Substitutions in a nanobody modeled against a regulatory protein from Amygdalobacter

Target sequence: MSAEFINVAYDNFINKERVLLITASDSSPIKRLINEAKENGMLIDCSQGKKTKSVIFLDSDHIVLSALTPEALNQRLSKQTITEQNEKEAE

Starting nanobody, numbered sequentially: DVQLVESGGGLVQPGGSLRLSCAASESIASIFLMAWYRQGPGEQRELVAVITSGGSAAYADSVKGRFTISRDNAKNMVYLLMSNLRPEDTAVYYCNRLGGRPWGQGTQVTVSS

The two are predicted to dock like this:
């Protein structure tokens, strides 16, 4: 049993099991949400100063900013199926 | 431990509306993210909506445009207004802080003709 991590750009890795929601970052409601998270000390900025494309909600009450699109992040979240299946079959 | 009591569920026809309520036993004003989750038959619990202490909200794609989350920090209440309900919205609905435990009993929503 091992923790699985995804790269959310620029070698910033987060535990995929902690991710609850991914949304695009470009609407006015989401921009206000980002500012509130910053003001409350709940923002983890993994964009490295680049344009933020996604907001990732974690089960620790934090949000993560990423320069990857929601589609790219969702694709990375689903990539572990083959590895998990092989481990179960080897039992 | 914050106790959470969900209510407002019921049986509705497709296209119908329901308003769910969540009463917390303690103040939620200092809790940054409150959320509604749902769990359908044989499924894992999934997040459907989240709201900040300042009132900003985000939604899962499956409910965007149909559900509205709100909170009243003074009354320690969180609400979920569900509109244009579909059979796939059938589930037990739970509220909690994001990532929180323990869970309440939930409130059953059944969408069937």
């Amino acid at each position: 049993m091992s923790a699985e991590f995804i790269n959310v750009a620029y070698d910033n890795f987060i535990n995929k099991e902690r991710v609850l929601l991914i949304t695009a970052s470009d609407s006015s409601p989401i921009k206000r949400l980002i500012n509130e998270a910053k003001e409350n000390g709940m923002l983890i900025d993994c964009s490295q100063g680049k344009k933020t494309k996604s907001v990732i909600f974690l089960d620790s009450d934090h949000i993560v900013l990423s320069a990857l699109t929601p589609e790219a992040l969702n694709q990375r979240l689903s990539k572990q199926t083959i590895t998990e299946q092989n481990e179960k079959e080897a039992e | 431990d914050v106790q959470l009591v969900e209510s407002g569920g019921g049986l509705v026809q497709p296209g119908g509306s329901l308003r769910l309520s969540c009463a917390a036993s303690e103040s939620i004003a200092s809790i940054f993210l409150m959320a509604w989750y749902r769990q359908g038959p044989g499924e894992q619990r999934e997040l459907v909506a989240v709201i900040t202490s300042g009132g900003s909200a985000a939604y899962a794609d499956s409910v965007k445009g149909r559900f509205t989350i709100s909170r009243d920090n003074a009354k320690n209440m969180v609400y979920l207004l569900m509109s244009n309900l579909r059979p796939e919205d059938t589930a037990v609905y739970y509220c909690n802080r994001l990532g929180g435990r323990p869970w309440g009993q939930g409130t059953q929503v059944t969408v069937s003709s």

All structures and outcomes were computed rather than measured, so every statement about binding is a prediction.

Round 1. The nanobody's CDR2 received two substitutions, G to R at position 54 and S to F at position 56. G54 had grazed target E36, while S56 had hydrogen-bonded to it and rested against target L33. The pair was predicted to diminish binding sharply. No reliable complex emerged, possibly because two bulky side chains crowded the target helix.

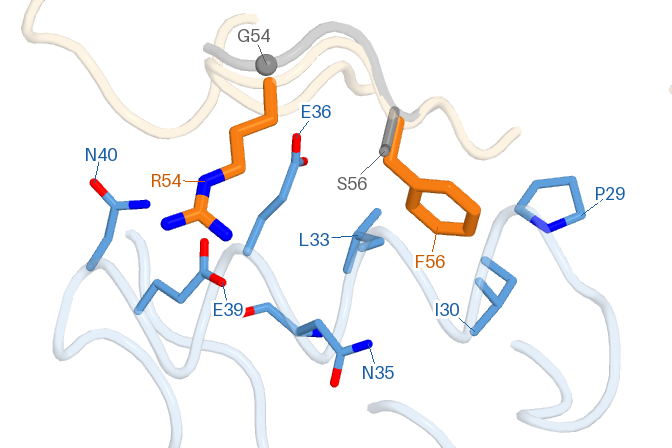
G54R and S56F overlaid on the parent pose near target L33 and E36, with old side chains gray, new ones orange and target residues blue. Only one of the repeated predictions is pictured each time, with dashes for its possible hydrogen bonds; the text goes by what most predictions agree on, which may be fewer bonds.

Round 2. CDR2 was changed from V to I at position 50 and G to H at position 54. V50 had lain against the target's strand residue F57, and G54 had skimmed target E36. This variant ranked far worse than the parent sequence. It could not be placed with confidence, and either enlargement may have disturbed the fit.

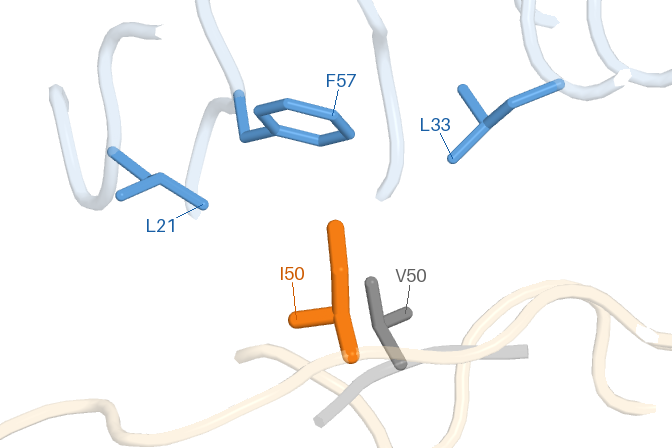
V50I with target L21, L33 and F57.

Round 3. The substitutions were F to Y at position 32, in CDR1, and S to V at position 56. F32 had nestled among target E36, A37, N40 and M42, and S56 had contacted target L33 and E36. The combination was predicted to be deleterious, and its pose was uncertain. Valine could not keep serine's hydrogen bond to E36, and tyrosine's hydroxyl may have suited the partly nonpolar patch poorly.

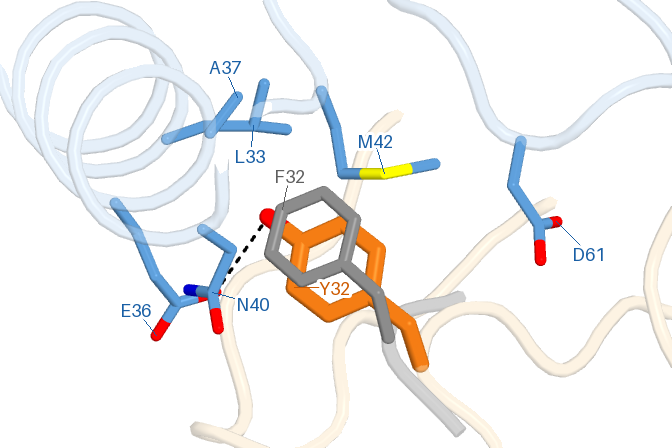
F32Y with target E36, A37, N40 and M42.

Round 4. Y to F at position 59, in CDR2, was paired with R to S at position 97, in CDR3. Y59 had brushed target L21, and R97 had formed a salt bridge with target D61. The variant ranked far better and became the parent sequence. F59 only grazed target L21 and T23, and S97 made no persistent target contact, so the contacts did not explain the gain. The salt bridge was evidently dispensable in the model.

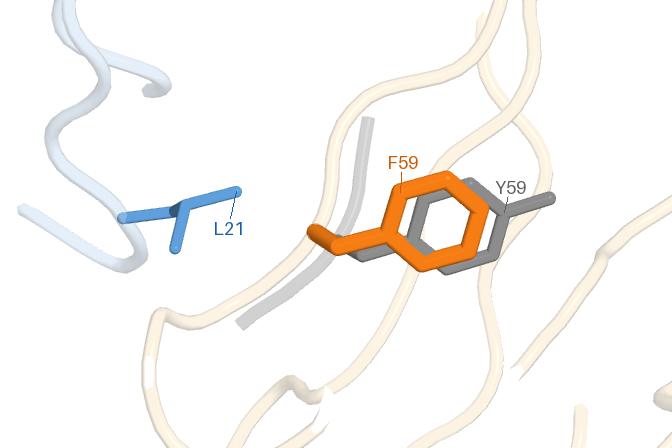
Y59F beside target L21.

Round 5. The new parent sequence was changed from L to P at position 33, in CDR1, and G to L at position 54. Nanobody L33 had leaned on target D61, and the G54 backbone had by then hydrogen-bonded to target E36. A large loss of binding was predicted. The nanobody adopted a different pose, with P33 against target L20, L21 and F57, and L54 contacting D61 and bonding to it through the backbone. Moving position 54 away from the helix probably sacrificed a more favorable arrangement.

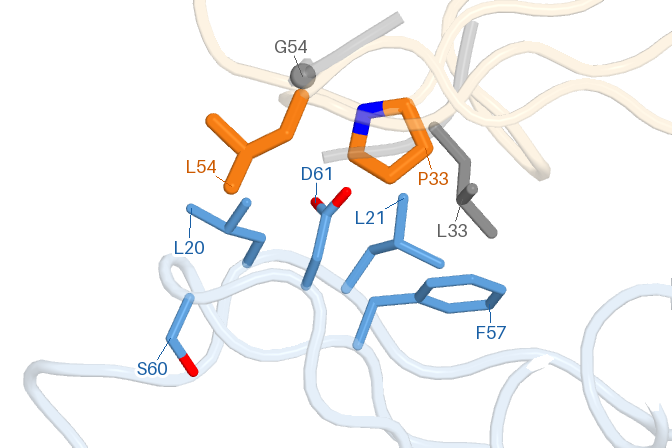
L33P and G54L with target L20, L21, F57 and D61, the parent overlaid on the variant's pose.

Round 6. This round combined S to R at position 56 with the reversion of F to Y at position 59. S56 had touched target L33 and hydrogen-bonded to E36, whereas F59 had only brushed target L21 and T23. The result ranked far worse, with no dependable pose. Arginine may have been repelled by target R32, although the restored hydroxyl could also have contributed.

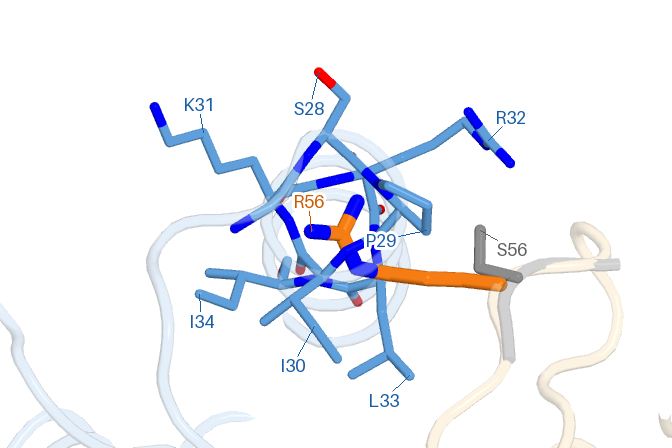
S56R overlaid on the parent pose near target P29, R32 and L33.

Round 7. CDR1 received F to E at position 32 and L to Y at position 33. F32 had covered target E36, A37, N40 and M42, and nanobody L33 had met target D61. These substitutions were predicted to be strongly deleterious. The model settled on no clear complex, plausibly because glutamate replaced an aromatic surface with negative charge near the acidic E36 and D61.

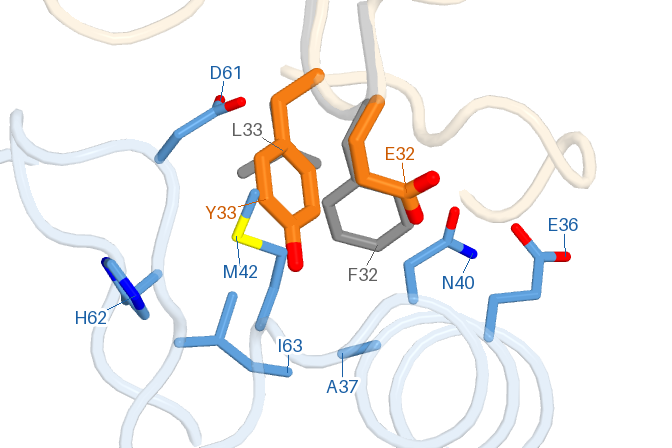
F32E and L33Y overlaid on the parent pose near target E36, M42 and D61.

Round 8. F to M at position 32 was accompanied by G to E at position 99, in CDR3. F32 had occupied the patch around target A37 and M42, and G99 had lightly touched target D59 and D61. Predicted binding was greatly diminished, and the placement was unreliable. Methionine lacked the flat ring of phenylalanine, and E99 may have been repelled by the neighboring aspartates.

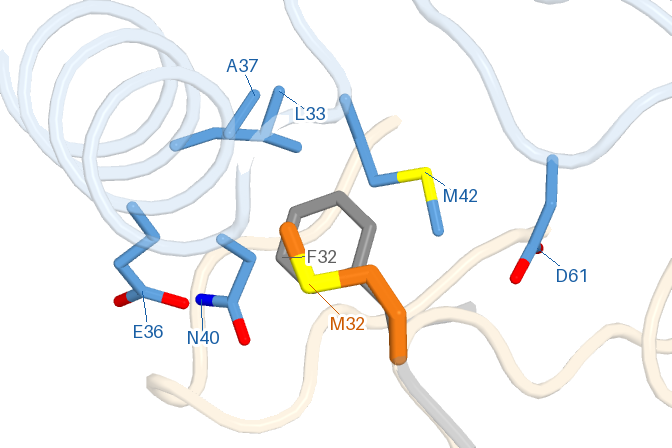
F32M overlaid on the parent pose near target E36, A37, N40 and M42.

Round 9. Tyrosine was introduced twice, as F to Y at position 32 and G to Y at position 54. F32 had sat against target E36, A37, N40 and M42, and G54 had made a backbone hydrogen bond to E36. The variant ranked far below the parent sequence and gave no trustworthy pose. Y32 had now appeared in two poorer variants, but its effect was never separated from that of its partner.

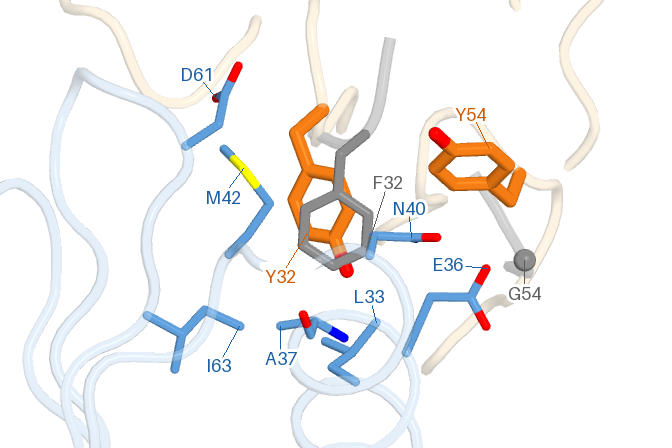
F32Y and G54Y with target E36, A37, N40 and M42.

Round 10. CDR2 received G to R at position 55 and A to L at position 58. G55 had skimmed target E36, and A58 had rested on target F57. The pair was predicted to diminish binding greatly. No convincing complex formed, perhaps because the close approach to the target required small residues at one or both sites.

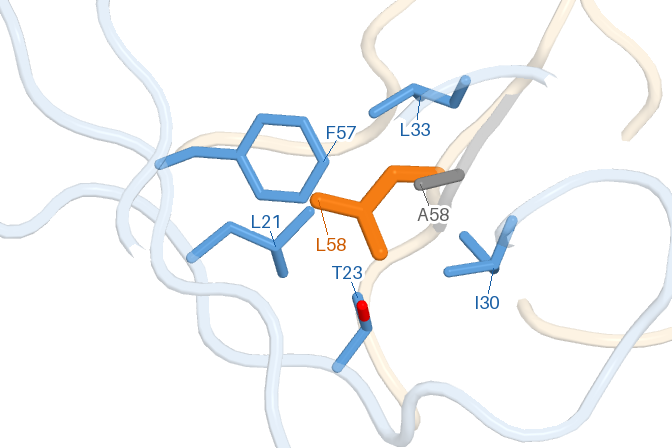
A58L overlaid on the parent pose near target L21, L33 and F57.

Round 11. The substitutions were F to K at position 32 and S to R at position 56. F32 had contacted the patch around target M42, and S56 had hydrogen-bonded to target E36. This design ranked far worse, and its position on the target was unresolved. Added positive charge near E36 apparently could not make up for the lost ring and hydroxyl.

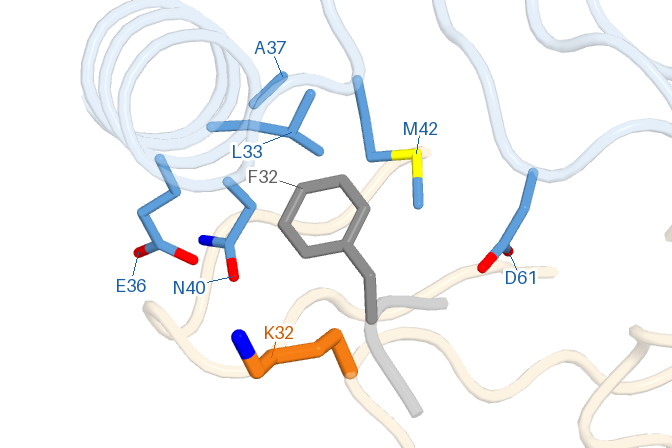
F32K overlaid on the parent pose near target E36, M42 and D61.

Round 12. F to W at position 32 was combined with G to Q at position 54. F32 had touched target E36, A37, N40 and M42, and the G54 backbone had bonded to E36. The combination was predicted to boost binding and became the parent sequence. W32 retained E36, A37 and M42 but not N40, and Q54 lay along E36. The larger ring may have filled the patch more fully, while neutral, flexible glutamine may have fitted where R, H, L and Y had not. Neither was tested alone.

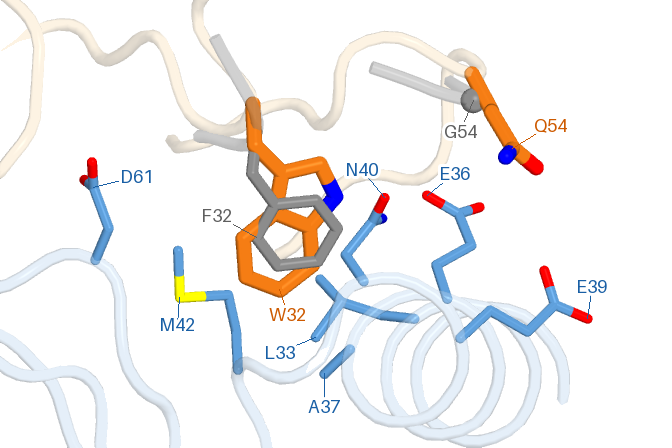
F32W and G54Q with target E36, A37, N40 and M42.

Round 13. This round introduced S to K at position 56 and L to W at position 98, in CDR3. S56 had contacted target L33 and E36, and L98 had made hydrophobic contact with target L20 and F57. The prediction was strongly deleterious, with no well-defined complex. Lysine again brought positive charge near target R32, and tryptophan may have been too large for the strand surface.

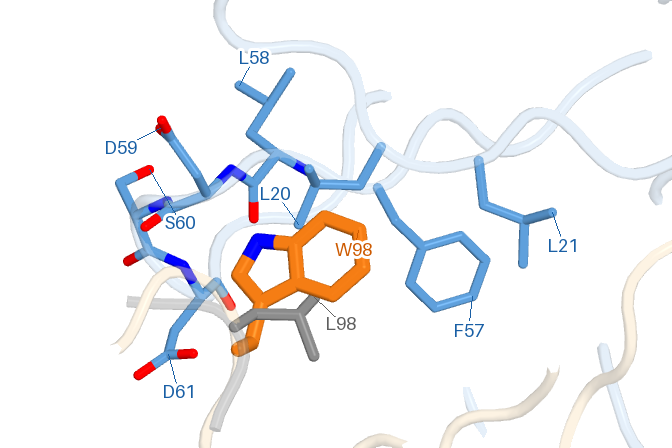
L98W overlaid on the parent pose near target L20, F57 and D61.

Round 14. CDR2 was changed from T to S at position 52 and S to D at position 56. Both original residues had lain against target L33 and hydrogen-bonded to E36. The variant ranked better and was carried forward as the parent sequence. S52 kept those interactions, while D56 met target P29 and formed a salt bridge with R32, despite lying near the like-charged E36. Nanobody S53 gained a hydrogen bond to E36, W32 reached target L33, and nanobody L33 shifted from D61 to F57. Charge pairing with R32 was a likely contributor, consistent with the poor ranking of variants carrying R or K at position 56.

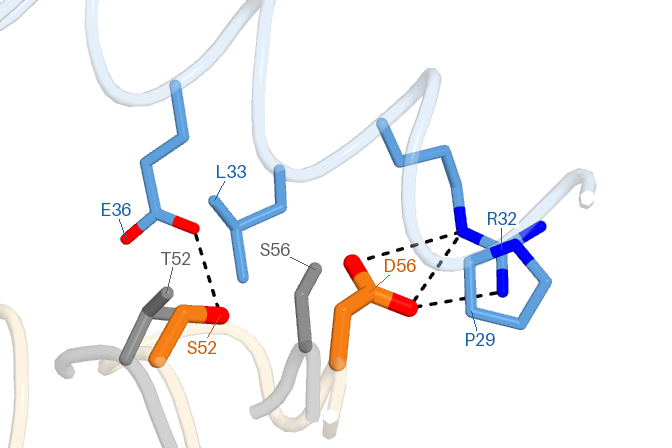
T52S and S56D with target P29, R32, L33 and E36.

Round 15. W to K at position 32 was paired with the reversion of D to S at position 56. W32 had contacted target L33, E36, A37, M42 and I63 and hydrogen-bonded to the D61 backbone, and D56 had paired with target R32. Binding was predicted to diminish steeply, and no pose was credible. Removing the large ring and the salt bridge together probably left too little to anchor the helix.

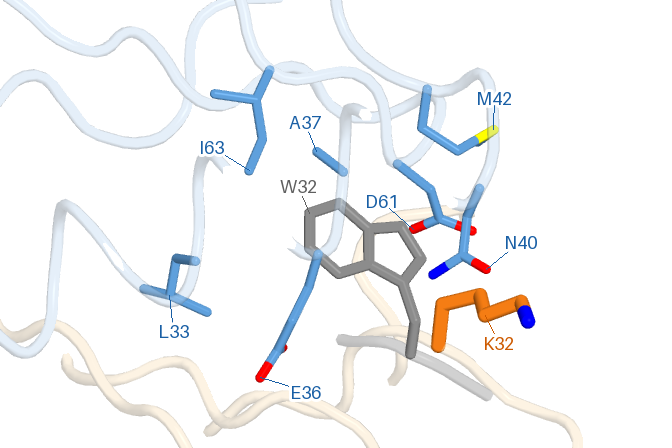
W32K with target L33, A37, M42, D61 and I63.

Round 16. The substitutions were L to F at position 33 and S to R at position 53. Nanobody L33 had rested on target F57, and S53 had hydrogen-bonded to target E36 through both backbone and side chain. The design ranked far worse. F33 turned to target L33 and I63, which W32 no longer touched, and R53 only grazed E36. S52 also lost target L33, though W32 picked up N40 and D56 reached L33. The phenyl ring may have displaced W32, while arginine failed to replace serine's hydrogen bonds.

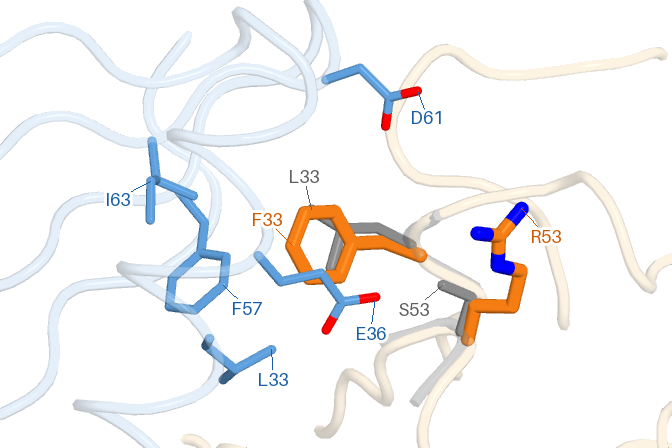
L33F and S53R with target L33, E36, F57 and I63.

Round 17. CDR2 received S to P at position 52 and S to G at position 53. Both serines had hydrogen-bonded to target E36, and S52 had also touched target L33. The pair was predicted to be highly deleterious, and the binding mode was uncertain. Both hydroxyls were lost, and proline beside glycine may have reshaped the loop.

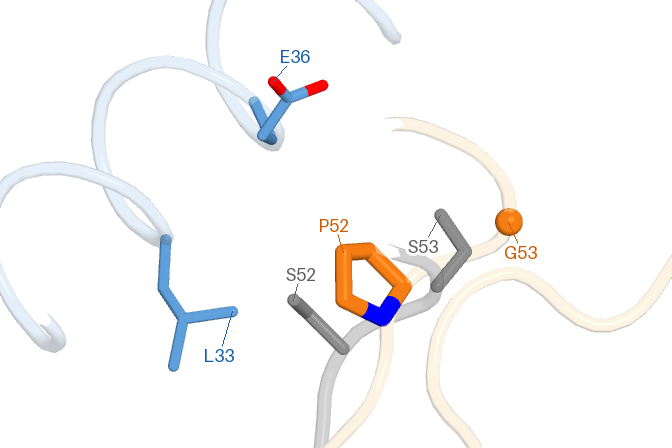
S52P and S53G with target L33 and E36.

The best design came from round 14 and carried the substitutions of rounds 4, 12 and 14. It ranked far better than the starting nanobody, and its interface was predicted with confidence.

Final sequence: DVQLVESGGGLVQPGGSLRLSCAASESIASIWLMAWYRQGPGEQRELVAVISSQGDAAFADSVKGRFTISRDNAKNMVYLLMSNLRPEDTAVYYCNSLGGRPWGQGTQVTVSS

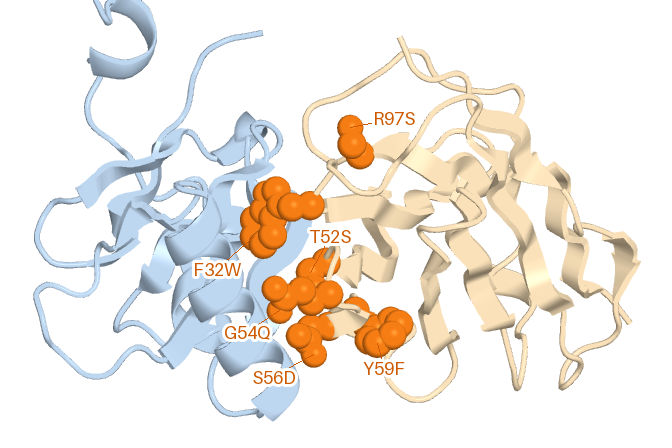
The final complex, with the target pale blue, the nanobody pale orange and side chains that differ from the start as orange spheres.

Because substitutions came in pairs, preferences at single positions remained inferences. Against the target helix, the predictions favored tryptophan at nanobody position 32, covering target L33, A37, M42 and I63. They also favored serines at 52 and 53 and glutamine at 54 around target E36, and aspartate at 56 opposite target R32. On the strands, modest nonpolar side chains (nanobody L33, L47, V50, A58 and L98) covered target L20, L21 and F57, while the G99 backbone bonded to target D61. F59 and S97 were favored together despite little direct contact. The predictions argued against charged residues at 32, basic or bulky residues at 56, replacing S53, added bulk facing F57, and acidic residues near target D59 and D61.